The surface we are looking at belongs to holo-[acyl-carrier-protein] synthase from Actinomycetota. It is built mostly from helices, with stretches of strand and loop alongside, and it mixes hydrophobic side chains with acidic and basic ones. The binder covering it is a nanobody, which we follow through a ranked series of variants. All the structures and binding effects here are computed, and none is measured.

The target sequence: MEILGLGVDLCEIARMERALARHPTMRGRVFTAEEIAYCDSKARPAESYAGRFAAREAVIKALGGYRGKRWQDISVTRAPTGAPAIQLEGNAKGRADKLGITRILITFTHERTNAVAFAVAVGP

The starting nanobody: QVQLVESGGGLVQPGGSLRLSCAASGFNFDDEYMNWVRQPPGKGLEWVSGIFKLGLGVLYADSVEGRFTIIRDNDKKMVYLQMTSLKTEDTAVYYCAREPPSMSGRDLYSLQVEGQGTQVTVSS

In silico complex, binder last:
Amino acid sequence: MEILGLGVDLCEIARMERALARHPTMRGRVFTAEEIAYCDSKARPAESYAGRFAAREAVIKALGGYRGKRWQDISVTRAPTGAPAIQLEGNAKGRADKLGITRILITFTHERTNAVAFAVAVGP
Amino acid sequence: QVQLVESGGGLVQPGGSLRLSCAASGFNFDDEYMNWVRQPPGKGLEWVSGIFKLGLGVLYADSVEGRFTIIRDNDKKMVYLQMTSLKTEDTAVYYCAREPPSMSGRDLYSLQVEGQGTQVTVSS
């Protein structure tokens, strides 16, 4: 197993909360239905949304850049183990395939102000 | 105070090119996701393109994919939209908008455009 890229990013939780309130359809345009269902099930949804927004930037850094059509081409889903996982679609999947990336590992945490996501792109 | 000043619009024939500029001030530009939106005559706002904080990730609406290129320069606090192969349906007032990105759709009426925009007219 070879590490082919790394990325980390922060998303301010209050910024995410303001964004979701200011733009009522943002949930459906940025996040998948699976992500929305998960985040909205939490006591403070903005924390979980901020993590998933940070995850997109972290993954883009791990891929060394990205040109796409939809925010949802990079999304957080669940591995069979129940742990968070990255799903790539469209041009994001194509980028990963060209680089020999077989999966992207992801983890999240947050504190009062920020959510952080850390992504590791791995190959064979 | 927050200012977004769009420029570079004009009258151009179908198939022509233009480069739009957006000068930003009064906020932490480097931490903002930036967007171009447009308002065709007699219609509401529609999202055109978005760009992630480092310029490594870019998104395009289907209607402009392959013809438009979004770029940012964080040192100069500028966002650009390089338009090529312009069509009459690209005629609109173009605005840049800051985080959160507003995707195309019905709630664009709630998007807070902060500049006066720049007119692009594509006509024979």
């Amino acid at each position: 197993m070879e590490i082919l890229g790394l990325g980390v990013d922060l998303c301010e939780i209050a910024r995410m909360e303001r964004a979701l309130a200011r733009h009522p359809t943002m949930r459906g345009r940025v996040f998948t239905a699976e992500e929305i269902a998960y985040c909205d099930s939490k006591a403070r949804p903005a924390e979980s949304y901020a993590g998933r927004f940070a995850a997109r930037e972290a993954v883009i850094k791990a891929l060394g850049g990205y040109r796409g059509k939809r925010w949802q081409d990079i999304s957080v889903t669940r591995a069979p183990t129940g742990a968070p996982a990255i799903q790539l679609e469209g041009n994001a999947k194509g980028r990963a395939d060209k680089l020999g990336i077989t999966r992207i590992l992801i983890t999240f945490t947050h504190e009062r102000t920020n959510a952080v996501a850390f992504a590791v792109a791995v190959g064979p | 105070q927050v200012q977004l000043v769009e420029s570079g619009g004009g009258l151009v024939q179908p198939g022509g090119s233009l480069r739009l500029s957006c000068a930003a001030s009064g906020f932490n530009f480097d931490d903002e996701y930036m967007n171009w939106v447009r308002q065709p005559p007699g219609k509401g706002l529609e999202w055109v393109s978005g760009i992630f904080k480092l310029g490594l990730g870019v998104l395009y609406a289907d209607s402009v994919e392959g013809r438009f290129t979004i770029i940012r320069d964080n040192d100069k606090k500028m966002v650009y939209l390089q338009m090529t192969s312009l069509k009459t349906e690209d005629t609109a007032v173009y605005y840049c908008a800051r985080e959160p990105p507003s995707m195309s759709g019905r709630d664009l009426y709630s998007l807070q455009v902060e500049g006066q925009g720049t007119q692009v007219t594509v006509s024979s």

Residues are numbered sequentially along each chain, without an antibody numbering scheme. Each mutant is made from the reference, the best design so far, and compared with it. Substitutions are always in the binder.

## Mutant 1

With K53E + G105S, predicted affinity falls sharply. Binder Lys53 forms a salt bridge with target Asp9, hydrogen-bonds to the Leu10 backbone and rests against Glu57, while binder Gly105 has no lasting contact. The mutant has no reliable pose, but a negative charge between two target acids is a plausible cause.

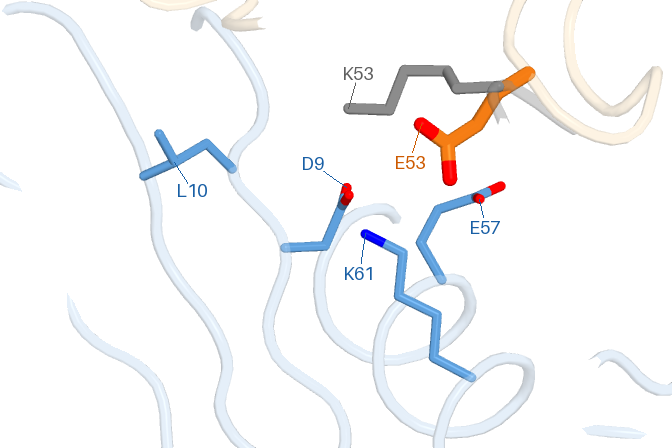
K53E beside Asp9, Leu10 and Glu57, with the old side chain gray, the new one orange and target residues blue. Only one of the repeated predictions is pictured each time, with dashes for its possible hydrogen bonds; the discussion ignores those that don't recur across predictions.

## Mutant 2

Y33S + L54Y + Q112E is strongly disfavored by the calculation. In the reference, Tyr33 lies against target Phe53 and Trp71, Leu54 grazes target Glu57 and Lys61, and Gln112 meets target Arg22. The mutant cannot be placed with confidence, and these contacts do not tell us why.

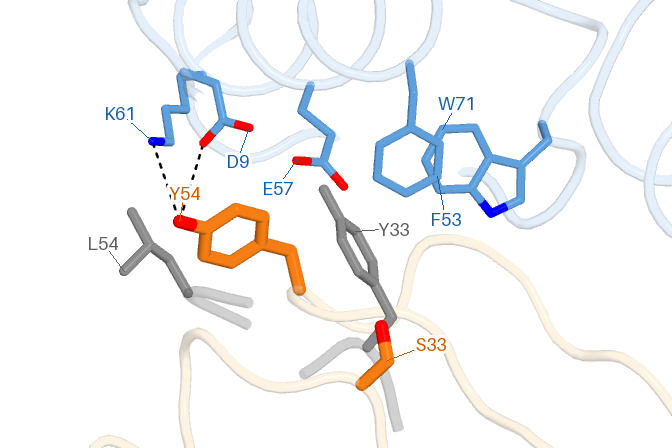
Y33S and L54Y among target Asp9, Phe53, Glu57, Lys61 and Trp71.

## Mutant 3

For K53G + P100E + S104E, the modelled interaction gets much weaker. Glycine removes the charge that pairs with target Asp9, and glutamate replaces a proline resting on the hydrophobic target Met26. Either could be costly. Binder Ser104 has no steady contact to lose.

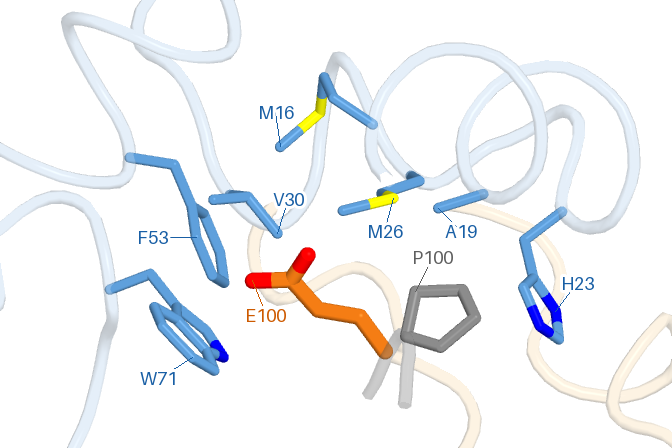
P100E, laid onto the reference pose, near target Met26, Val30 and Trp71.

## Mutant 4

F52K + L54M + L111Q is expected to be a far weaker binder. Binder Phe52 sits against target Glu57, Ile60 and Trp71, whereas the two leucines only brush the surface. The likeliest problem is trading an aromatic ring for a charge in a largely hydrophobic spot.

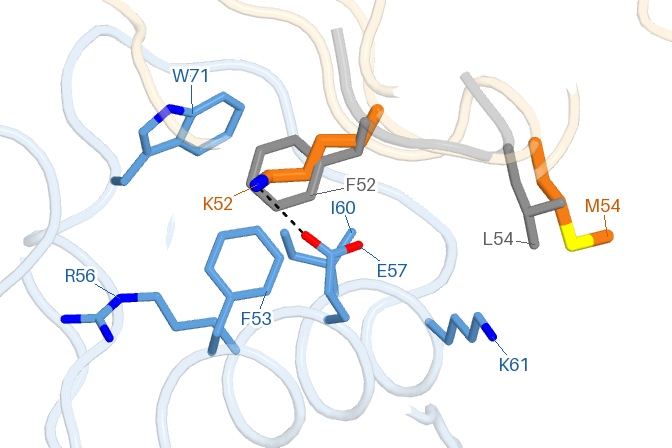
F52K and L54M with target Glu57, Ile60, Lys61 and Trp71.

## Mutant 5

Predicted affinity decreases with L56F + Q112A. Binder Leu56 makes a main-chain hydrogen bond with target Tyr66, which a bulkier ring might disturb. Alanine also shortens the side chain that reaches target Arg22. With no dependable pose, the cause stays open.

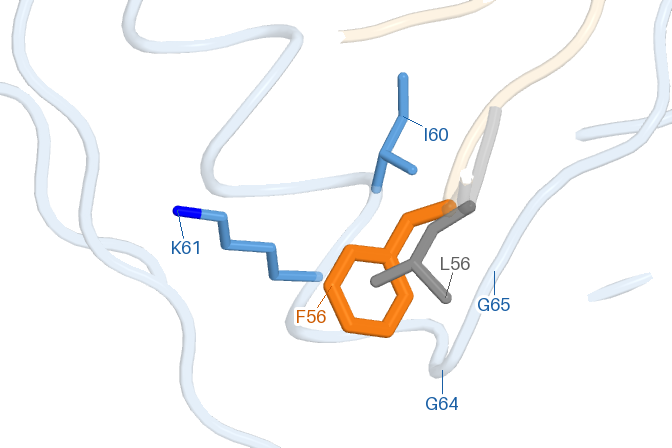
L56F near target Ile60, Lys61, Gly64 and Gly65.

## Mutant 6

The calculation heavily disfavors V58Y + S104Q + D107H. Binder Asp107 hydrogen-bonds to target Thr25 and pairs with Arg29, and histidine lacks the negative charge for that salt bridge. Tyrosine might also upset the backbone bonds from binder Val58 to target Tyr66 and Gly68. We cannot separate these effects.

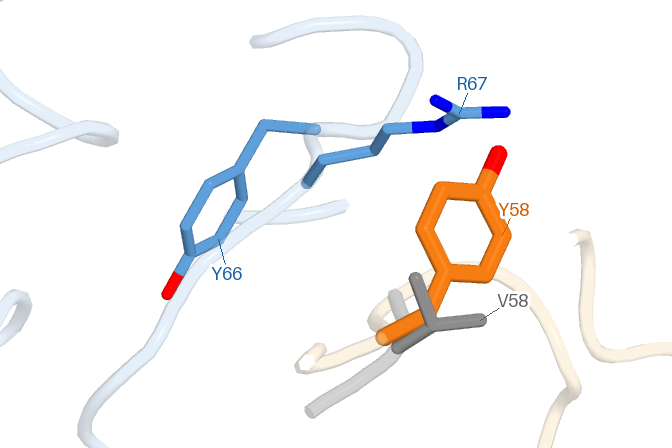
V58Y alongside target Tyr66 and Arg67.

## Mutant 7

K53D + L59T brings a large decrease in predicted affinity. Again an acid replaces the lysine facing target Asp9 and Glu57, probably turning attraction into repulsion. Meanwhile binder Leu59, which leans on target Gly68 and Trp71, becomes smaller and more polar.

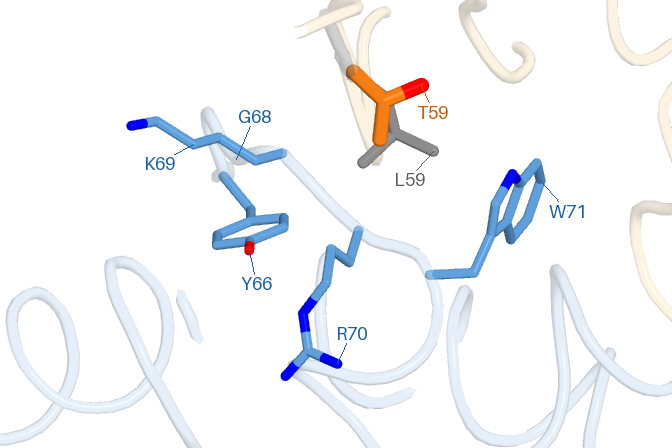
L59T, overlaid on the reference pose, with target Tyr66, Gly68 and Trp71.

## Mutant 8

With G57H + L59D + S110R, the modelled interaction gets far weaker. Aspartate puts a charge where leucine covers target Trp71, likely a poor exchange. The other two substitutions add bulk where contact is light: position 57 by target Ile60 and Tyr66, and position 110 by target Arg22 and His23.

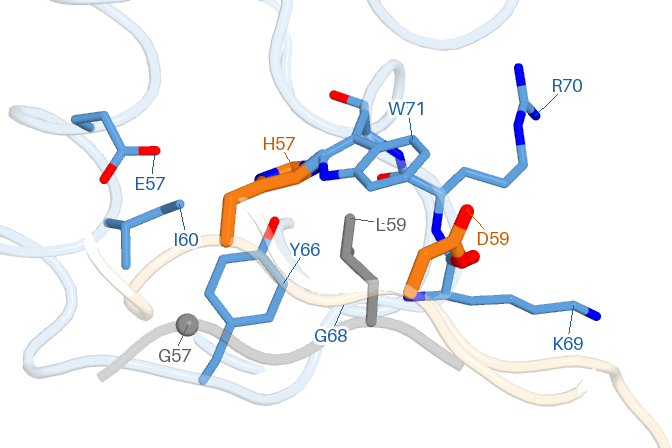
L59D and G57H near target Ile60, Tyr66, Gly68 and Trp71.

## Mutant 9

Predicted affinity falls steeply for Y33S + K53S. The binder loses a ring beside target Phe53 and Trp71, along with its salt bridge to Asp9. Losing the lysine would fit the earlier results at position 53, though this pair does not isolate it.

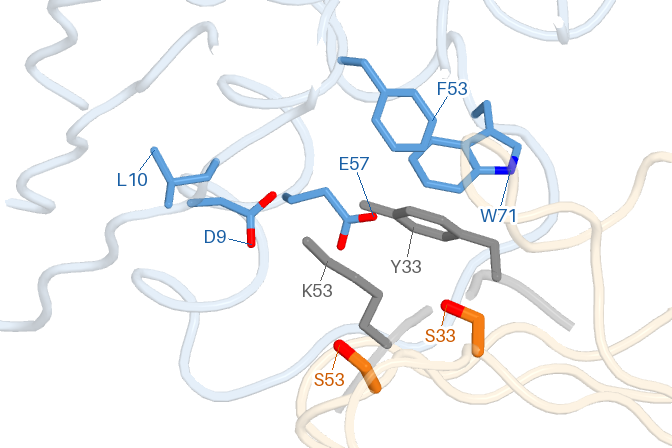
K53S and Y33S with target Asp9, Phe53, Glu57 and Trp71.

## Mutant 10

Y33A + F52D + L56T is expected to bind much more weakly. Two binder rings that touch target Trp71 disappear together, and one gives way to an acid beside target Glu57. Lost packing and repulsion may both contribute. Whether position 56 keeps its backbone bond is unknown.

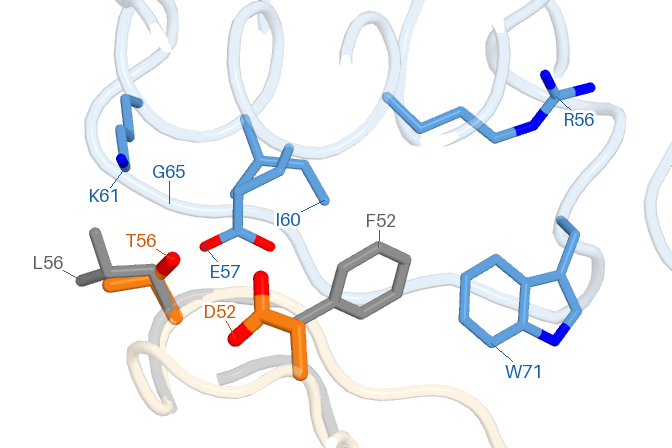
F52D and L56T, placed on the reference pose, near target Glu57, Ile60, Gly65 and Trp71.

## Mutant 11

E32Y + F52D is disfavored by a wide margin in the calculation. Binder Glu32 only skims target Arg15, so suspicion falls on the loss of Phe52. A short, charged aspartate seems ill suited to covering target Ile60 and Trp71.

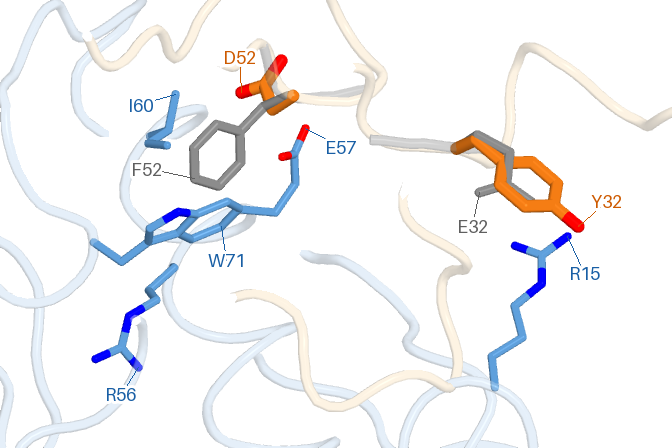
F52D and E32Y, laid onto the reference pose, with target Arg15, Glu57, Ile60 and Trp71.

## Mutant 12

For G57Q + L59A, predicted affinity decreases greatly. Alanine is probably too short to match leucine's contact with target Gly68 and Trp71. Glutamine may also crowd the space by target Ile60 and Tyr66, where the binder's glycine needs almost no room. The starting design is still the reference.

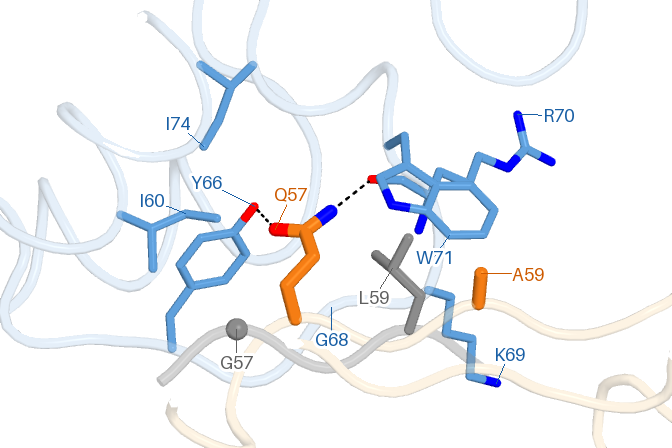
G57Q and L59A beside target Ile60, Tyr66, Gly68 and Trp71.

## Mutant 13

With L54Y + V58M, predicted affinity rises sharply. Where binder Leu54 hardly reaches the target, Tyr54 lies against Asp9, Glu57 and Lys61 and hydrogen-bonds to Asp9. A ring tipped with a hydroxyl suits such a charged patch. Binder Met58 keeps valine's backbone bonds to target Tyr66 and Gly68 and its contact with Arg67, and binder Lys53 gains a backbone hydrogen bond with target Glu57.

The new contacts point toward the tyrosine, but it is never tested alone, and it does not rescue mutant 2. Both substitutions go into the new reference.

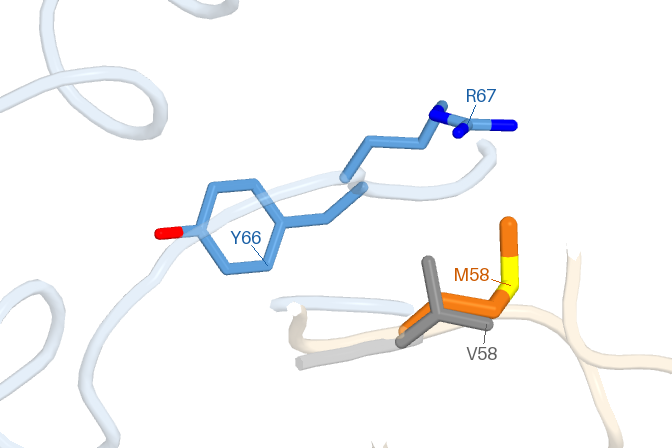
V58M alongside target Tyr66 and Arg67.

## Mutant 14

For Y33S + S102E + Q112Y, the modelled interaction gets stronger. Binder Ser102 only grazes target Thr25, whereas Glu102 settles against Thr25 and Gly28 and makes backbone hydrogen bonds with Thr25 and Arg29. Binder Gln112, in this reference, just brushes target His23; the larger Tyr112 rests on it and hydrogen-bonds to Thr25. Elsewhere, binder Glu32 and Phe52 gain contact with target Arg15 and Arg56 respectively, and binder Glu65 forms a salt bridge with target Lys69.

Ser33 still touches target Trp71, so the tyrosine ring appears dispensable here. The gain plausibly comes from fuller coverage around target Thr25. All three substitutions are carried forward.

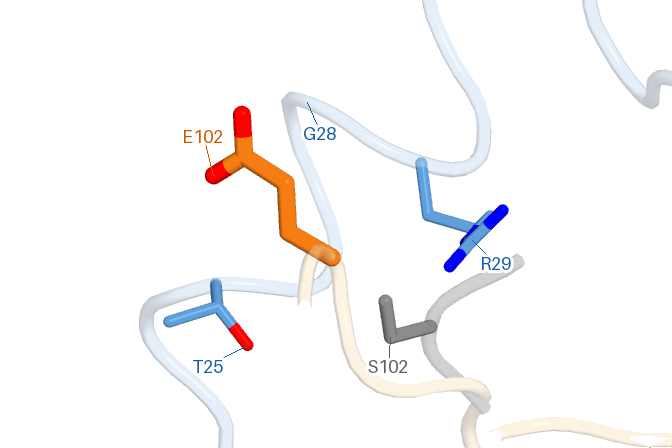
S102E with target Thr25, Gly28 and Arg29.

## Mutant 15

G57I + L59T makes predicted affinity fall a long way, and the reference stands. Binder Leu59 now spans target Tyr66 and the stretch from Gly68 to Trp71. Threonine probably covers less of it, while isoleucine at 57 may crowd target Ile60 and Tyr66. No trustworthy pose emerges to settle the matter.

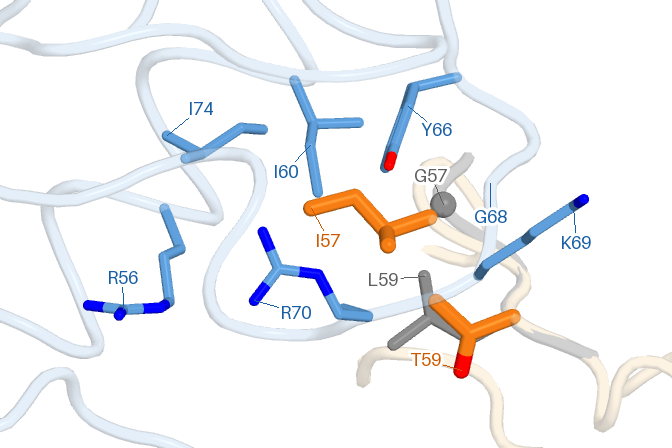
L59T and G57I, overlaid on the reference pose, near target Ile60, Tyr66, Gly68 and Arg70.

## Mutant 16

F52Y + Y112R leaves predicted affinity about the same. Binder Tyr52 keeps phenylalanine's contacts with target Arg56, Glu57, Ile60 and Trp71. Arg112 loses the hydrogen bond to target Thr25 and scarcely reaches His23, and binder Pro101 and Glu102 lose some contacts too. The contacts do not explain why these losses cost so little. Neither substitution is kept.

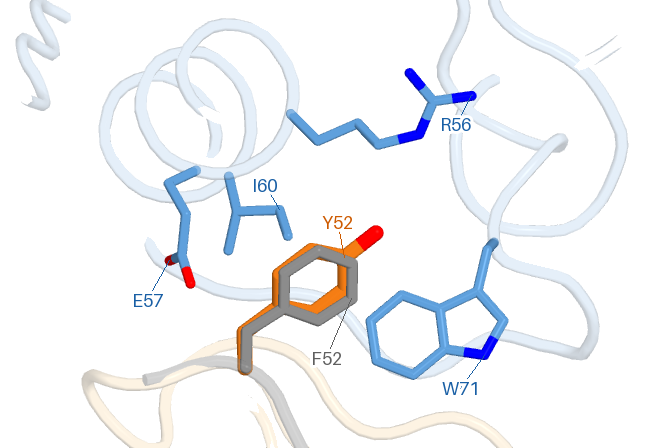
F52Y among target Arg56, Glu57, Ile60 and Trp71.

## The design and its target

The best design overall is mutant 14, which carries Y33S + L54Y + V58M + S102E + Q112Y. It is expected to be a far stronger binder than the start, although its interface is predicted with only moderate confidence.

Its sequence: QVQLVESGGGLVQPGGSLRLSCAASGFNFDDESMNWVRQPPGKGLEWVSGIFKYGLGMLYADSVEGRFTIIRDNDKKMVYLQMTSLKTEDTAVYYCAREPPEMSGRDLYSLYVEGQGTQVTVSS

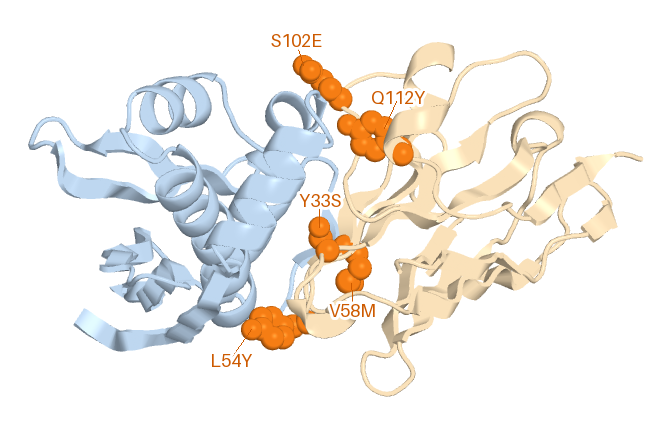
The whole final complex, with the target pale blue, the binder pale orange and side chains that differ from the start as orange spheres.

So what does this target want? Every mutant combines substitutions, so our answers for single positions are inferences. The predictions favor an interface carried by binder residues 52 to 60. That means an aromatic ring at 52 over target Ile60 and Trp71, a positive lysine at 53 facing target Asp9 and Glu57, and a hydrogen-bonding tyrosine beside it at 54. Binder positions 56, 58 and 60 pair through their backbones with target Tyr66 and Gly68, with methionine fitting at 58, a small glycine at 57 and a hydrophobic leucine at 59.

On the neighboring patch, from target His23 to Arg29, the favored design keeps binder Pro100 and Pro101 and adds Glu102 and Tyr112, though 112 appears open to change, as does 33. Binder Asp62 and Glu65 complement target Lys69. The predictions disfavor combinations that remove the lysine at 53, put a charge at 52, add bulk at 57, or make 59 smaller or more polar.